Here is our target, translation initiation factor IF-3: MNIIKKGFLMNEEIREKEVRVIAEDGEQLGVIPTSEALKRAEEKELDLVMIAPTGKPPVCKIMNYGKFIYEQTKKDKEAKKKQKVINVKEIRLSATIEEHDIGIKANNARKFLKAEDKVKVTVRFRGREMEHSNVVGNKILKTFLSKVEDVCVVEKPARLEGKNMTMVLAPRK

And here is the nanobody we start from: QLQLVESGGGLVQAGGSMRLSCAASRNITYYIVGWHRQAPGKQRELVAKILVDLTDYADSVKGRFTISRDNTKNTVYLQMNSLKVEDTAVYYCAADYPFRSPSYWGQGTQVTVSS

A model of the two together, with the target as the first chain:
Amino acid sequence: MNIIKKGFLMNEEIREKEVRVIAEDGEQLGVIPTSEALKRAEEKELDLVMIAPTGKPPVCKIMNYGKFIYEQTKKDKEAKKKQKVINVKEIRLSATIEEHDIGIKANNARKFLKAEDKVKVTVRFRGREMEHSNVVGNKILKTFLSKVEDVCVVEKPARLEGKNMTMVLAPRK
Amino acid sequence: QLQLVESGGGLVQAGGSMRLSCAASRNITYYIVGWHRQAPGKQRELVAKILVDLTDYADSVKGRFTISRDNTKNTVYLQMNSLKVEDTAVYYCAADYPFRSPSYWGQGTQVTVSS
């Protein structure tokens, strides 16, 4: 587990004689002596944490610091999962694309894959193009994949869904 | 001020199982609690650690050992399965408050795996 580092001054590290204190429940206790703030935190088995060191006087909050770090660690893990989903680049191909143009699109995919992005490759069909969409789409995507297979793995195989045939490529480790 | 007491060690045959317990003198929910081990002539190494529901394991024990906790008893467990002779060591429970010293340590419990 990767614990987030926070550089807050807390408890005995707080050198100021007075601090503005927010209680655990959010109640503002006003400006009180640091010694009194420490006593209040200790009585609740909590920590006095300087959340705004540039305040005059600095602002502290009484909290369970271990719980705070745990919650921040979980939030960061969730944000990293969202960032990975957001970093999926889409490349669209027409059903009539020629092999030269497949190569151009594949080079763009290669750049995304080398940058640790996933690539969603979509073949779009219109009108009469649907008649042989499975055969045409698979041929196009197989050719596309052959040009980038050294830098990726197929995360989701090609599948026809409505007017689109889509596959998803992930960076090769 | 925080006291940790390990229990559950002893002699076990290779392939067997054993559960270690680490009882804390007070609430350790938001402490990083870890099991470490030290074999004769080797440096102490981290085996597993837990913070609430977040767990991590040394590669040498992944899939064989499980760290867990019971907050109502202020106790952290190490379930050791498929034990090997190289798992023989003194096992220590340690608790750290995030970004604070000192670490608190138990006295250790001997685990001996016989072939």

The site combines a target helix, running through Y65, G66, I69 and Y70, with the N-terminal M1 and I3 and a polar patch around N11, E12 and D47. Initially, the binder's CDR1 and CDR2 loops gather around target Y70 and the N-terminus, while CDR3 reaches target I3, D47 and the beginning of the helix. Numbering is sequential along each chain, without an antibody scheme.

All the structures and binding outcomes here are computational estimates, and none has been measured. We build each variant on the best design so far, which we call the baseline.

## Variant 1: V52P, Y97G, P98G

Grafting V52P, Y97G and P98G onto the baseline greatly loosens its predicted grip. In the baseline, V52 in CDR2 touches target Y70. In CDR3, Y97 hydrogen-bonds to target D47, N64 and the helix backbone, and P98 rests against target G66 and I69. The variant cannot be placed reliably. Two glycines may leave CDR3 too flexible, but we cannot separate the three edits.

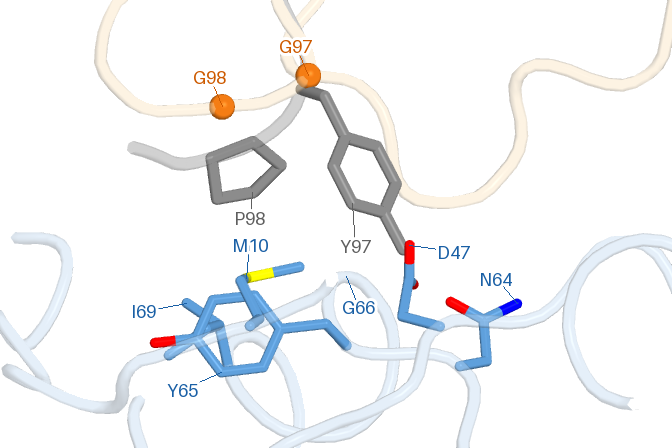
Y97G and P98G are laid onto the earlier pose near target D47, N64, Y65, G66 and I69, with old side chains gray, new ones orange and target residues blue. Only one of the repeated predictions is pictured each time, with dashes for its possible hydrogen bonds; only those that persist from model to model count as bonds in the text.

## Variant 2: V52L

V52L is predicted to leave the binder far less able to bind. Valine sits against target Y70, and with leucine no dependable pose emerges. That suggests a position with little tolerance for a longer side chain, even a hydrophobic one.

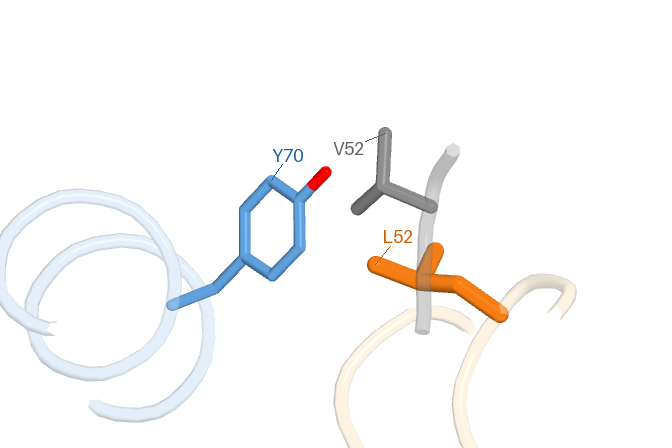
V52L is shown beside target Y70.

## Variant 3: Y97D, P98L, F99S

The variant with Y97D, P98L and F99S is predicted to bind less favorably than the baseline. The original trio spans target D47, the helix and, through binder F99, the target stretch from I3 to K5. The new pose is uncertain. An aspartate near target D47 could bring charge repulsion, though nothing isolates that effect.

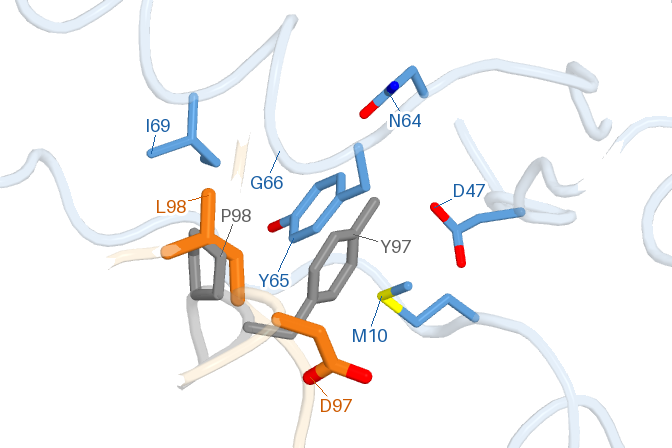
Y97D and P98L are laid onto the earlier pose near target D47, N64, Y65, G66 and I69.

## Variant 4: P98L

Now take P98L alone: it improves the predicted grip. Leucine keeps proline's contacts with target G66 and I69 and adds Y65, plausibly covering more of the helix's nonpolar surface. Its neighbors adjust. Binder R100 gains a hydrogen bond to the backbone of target F8, while Y97 releases target Y65 and F99 releases target I69. We carry P98L forward.

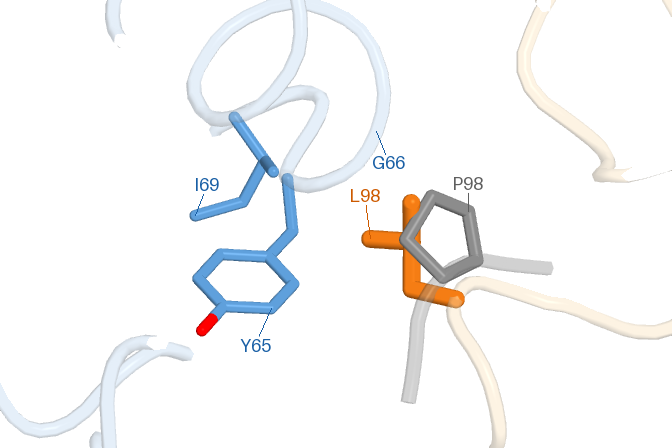
P98L is shown with target Y65, G66 and I69.

## Variant 5: L51F

L51F, in CDR2, is expected to make the nanobody better able to bind. In this baseline, leucine touches target M1 and I3. Phenylalanine reaches Y70 as well, so its broad ring seems to bridge the target's N-terminus and helix. Binder L98 loses contact with target G66, but L51F joins the baseline.

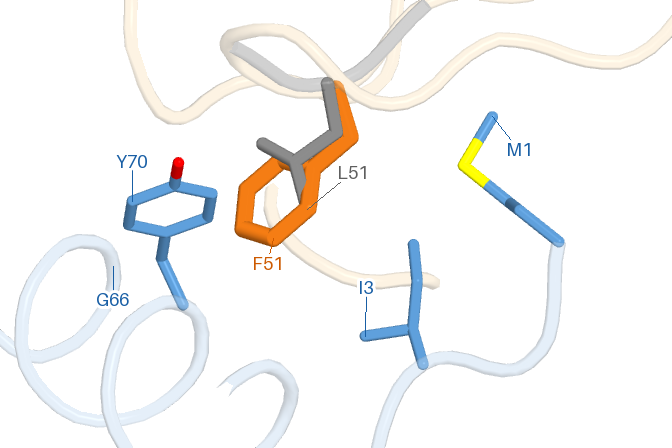
L51F is shown with target M1, I3, G66 and Y70.

## Variant 6: L98F

In the modelled complex, L98F is expected to bind less favorably than the baseline. The ring retains target Y65 and I69 and adds G66, but binder Y97 loses target M10, and binder F99 loses target I3. The extra bulk may be displacing the rest of CDR3. We keep leucine.

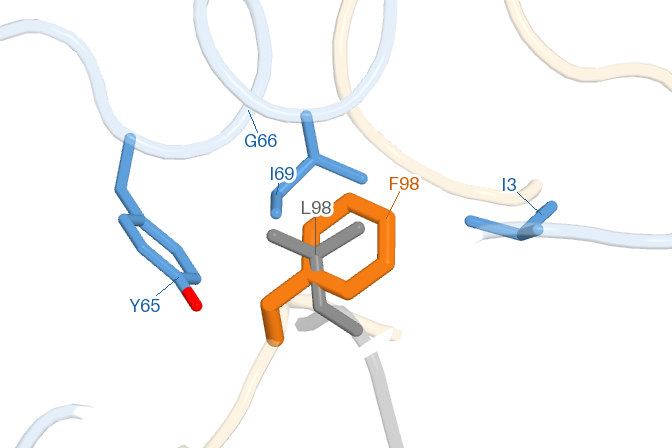
L98F is shown with target I3, Y65, G66 and I69.

## Variant 7: S101K

Adding S101K leaves the predicted grip about the same. Neither serine nor lysine makes a lasting target contact from this CDR3 position, so the new charge apparently finds no partner. Serine stays.

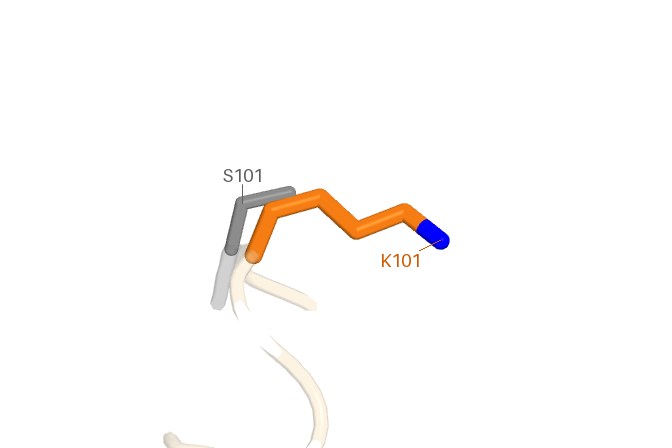
S101K is shown with no target residue close enough to draw.

## Variant 8: I32L

I32L, in CDR1, is predicted to leave the binder about as able to bind. The side chain trades target I3 for M1, and binder R100 gains a hydrogen bond to target Y65. One hydrophobic contact seems to stand in for another, and we keep isoleucine.

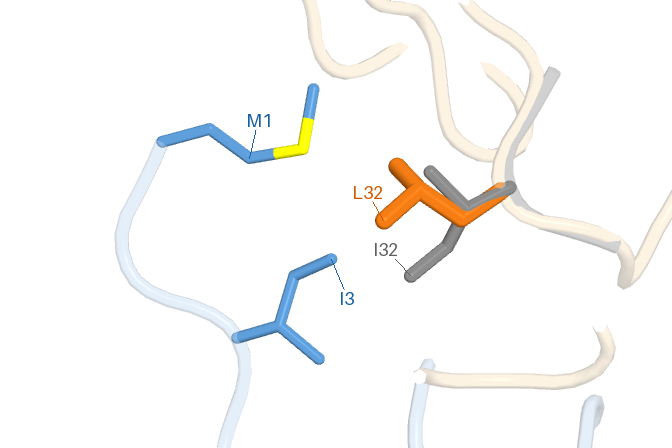
I32L is shown with target M1 and I3.

## Variant 9: V52W

In simulations, V52W is predicted to bind far less favorably than the baseline. Tryptophan touches target Y70, as valine does, but binder Y30 in CDR1 loses its own contact with that ring. Together with V52L, this suggests that larger side chains crowd the arrangement around target Y70.

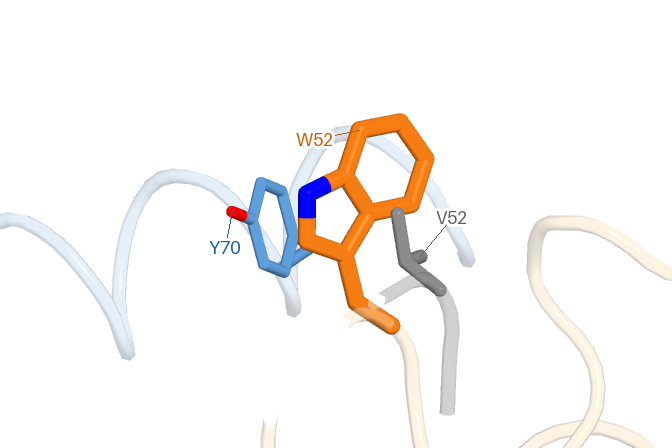
V52W is shown beside target Y70.

## Variant 10: L98I

Putting L98I into the baseline leaves its computed grip essentially unchanged. Isoleucine holds target Y65 and I69 and adds G66, while binder F51 picks up target I69. Notice that extra contacts need not bring an advantage. Either medium-sized aliphatic residue seems to fit, and leucine stays.

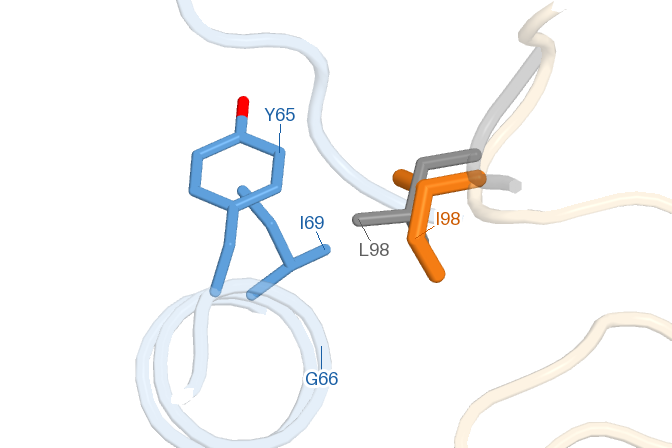
L98I is shown with target Y65, G66 and I69.

## Variant 11: I32L, D96Y, F99S

Together, I32L, D96Y and F99S are expected to leave the binder much less able to bind. Position 32 still touches target I3, and binder F51 gains target I69. However, serine gives up F99's contacts with target I3 and K5 and finds no replacement. Position 96 has no steady contact either way, although tyrosine could alter the shape of CDR3. Since I32L alone is about neutral, suspicion falls on the other edits or the combination.

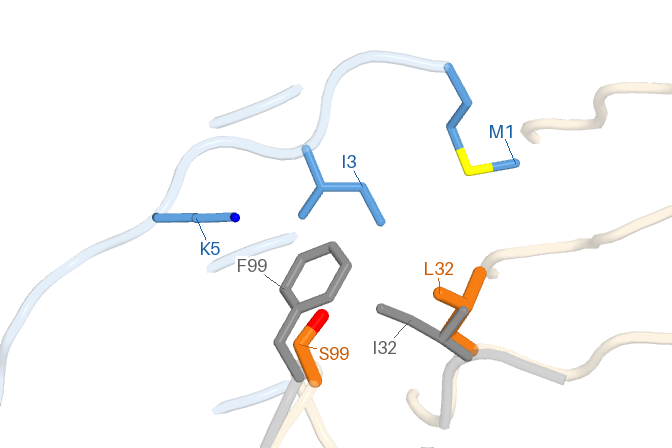
I32L and F99S are shown with target M1, I3 and K5.

## Variant 12: L54I

Modelled with the target, L54I is expected to bind about as favorably as the baseline. This CDR2 residue keeps target Y70 and lets go of M1. Other binder residues also cover target M1, which may explain the tolerance. The baseline stands.

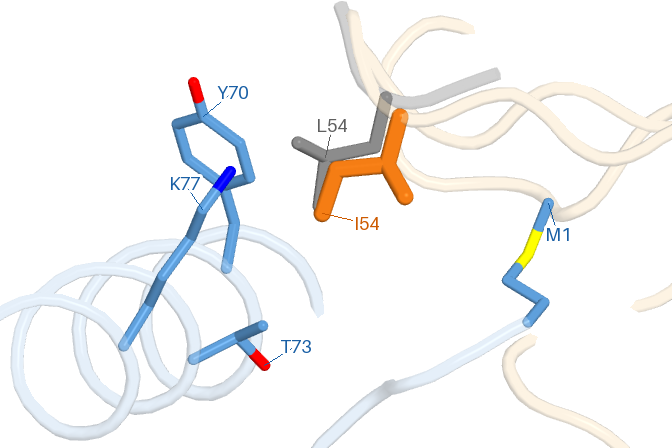
L54I is shown with target M1, Y70, T73 and K77.

## Variant 13: K49L, I50Y, D53F

Grafting K49L, I50Y and D53F onto CDR2 sharply weakens the predicted grip. In the baseline, K49 lies against target M1, I50 only grazes it, and D53 hydrogen-bonds to target Y70. Phenylalanine cannot make that side-chain bond, and two new rings might distort the loop. Without a trustworthy pose, we cannot assign the blame.

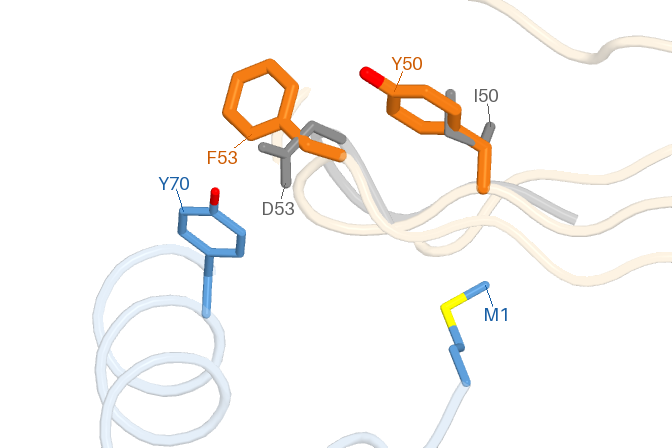
D53F and I50Y are laid onto the earlier pose near target M1 and Y70.

## Variant 14: L54F

L54F is predicted to leave binding about where it is. Leucine touches target M1 and Y70, and phenylalanine extends farther along the helix to T73, K74 and K77. The contacts do not explain why this wider footprint brings no gain. We retain leucine.

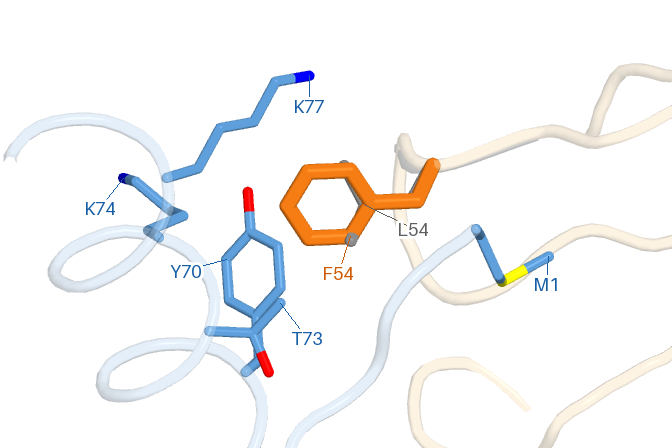
L54F is shown with target M1, Y70, T73, K74 and K77.

## Variant 15: Y97S, F99S, P102K

The variant with Y97S, F99S and P102K is predicted to bind more favorably than the baseline, and the pose shifts. Position 97 gives up target M10, D47 and G66. Position 99 leaves target I3 and K5 to settle against D47 and Y65, hydrogen-bonding to D47 and, through backbone, to target N11. Position 102 has no steady contact before or after.

Now look at the charges. Binder R100 leaves target F8, M10 and its salt bridge with E13, and instead touches target N11 and pairs with E12. Binder R26 gains a salt bridge to target E45. Shedding two rings may let CDR3 fit this acidic patch. F99S also appears in two losing variants, so its effect probably depends on its neighbors. The credit belongs to the set, and we carry all three forward.

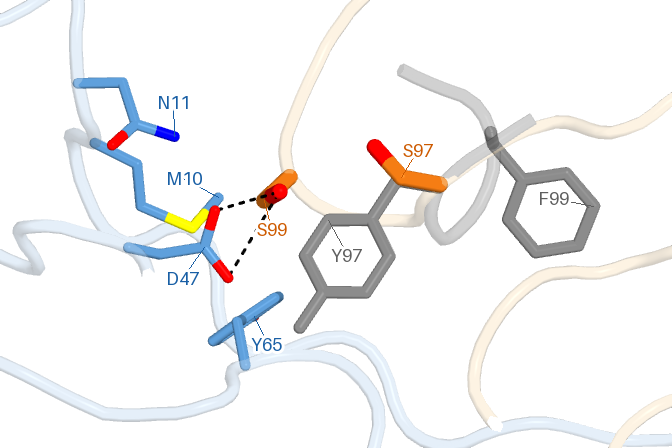
F99S and Y97S are shown near target M10, N11, D47 and Y65, with the old binder laid onto the new pose.

## Variant 16: R100G

Introducing R100G greatly loosens the computed grip. This CDR3 arginine lies against target N11 and forms salt bridges with E12 and D47, and glycine keeps none of that. Lost charge pairing is the likely cause, perhaps along with a floppier loop.

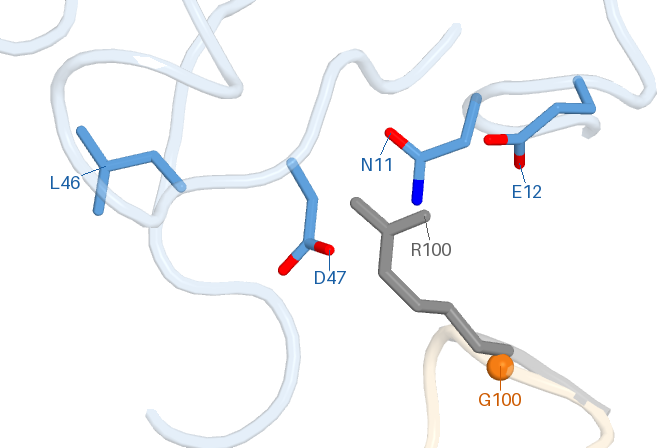
R100G is shown with target N11, E12, L46 and D47.

## Variant 17: I32L

On this newer baseline, I32L is expected to leave the binder about equally able to bind. Both side chains touch target I3, and binder F51 gains target I69. Again the two isomers look interchangeable, and isoleucine stays.

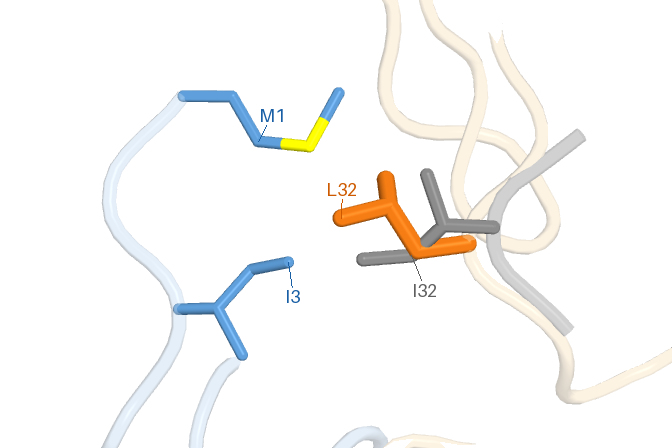
I32L is shown with target M1 and I3.

## Variant 18: F51I

In the modelled complex, F51I is predicted to bind far less favorably than the baseline. Phenylalanine spans target M1, I3 and Y70, whereas the isoleucine variant has no reliable placement. Leucine also falls short of phenylalanine here, so the ring's reach and shape probably matter beyond simple hydrophobicity.

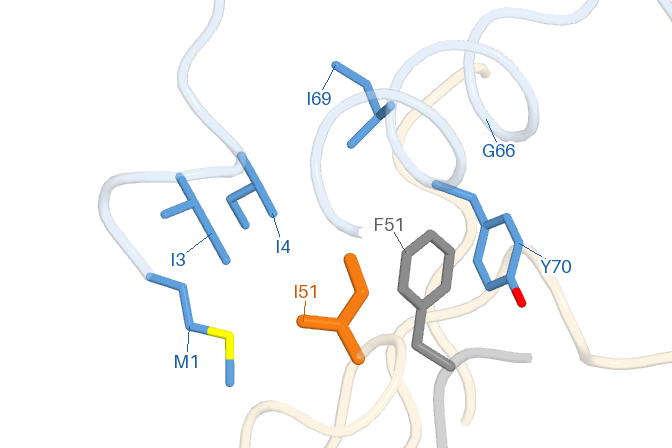
F51I is shown with target M1, I3, I4, G66, I69 and Y70.

## What this target wants

Our best design carries L51F, Y97S, P98L, F99S and P102K. It has a confidently modelled interface and is predicted to bind far better than the starting nanobody.

Here is its sequence: QLQLVESGGGLVQAGGSMRLSCAASRNITYYIVGWHRQAPGKQRELVAKIFVDLTDYADSVKGRFTISRDNTKNTVYLQMNSLKVEDTAVYYCAADSLSRSKSYWGQGTQVTVSS

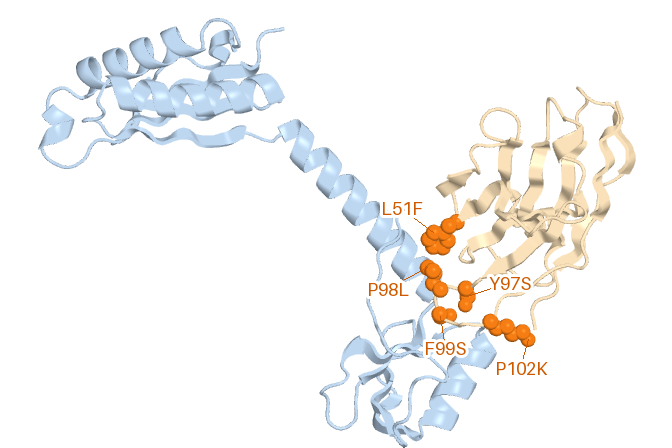
The whole final complex is shown with the target pale blue, the binder pale orange and the side chains that differ from the start as orange spheres.

So what do the predictions favor? First, they favor a well-fitted hydrophobic surface. Binder position 51 wants an aromatic ring linking target M1, I3 and Y70, and position 98 wants leucine or isoleucine against target Y65 and I69. A compact valine at 52 sits with binder Y30 and the hydrogen-bonding D53 around target Y70, although those two are never edited alone.

Second, they favor polar partners for the acidic patch: arginine at binder position 100 for target E12 and D47, and serine at 99 for target N11 and D47, in company with binder S97 and K102. Binder positions 32, 54 and 101 tolerate the single edits tried, without predicted gain.

Finally, the predictions argue against enlarging binder V52, putting phenylalanine at 98, removing the ring at 51, or stripping away the arginine at 100.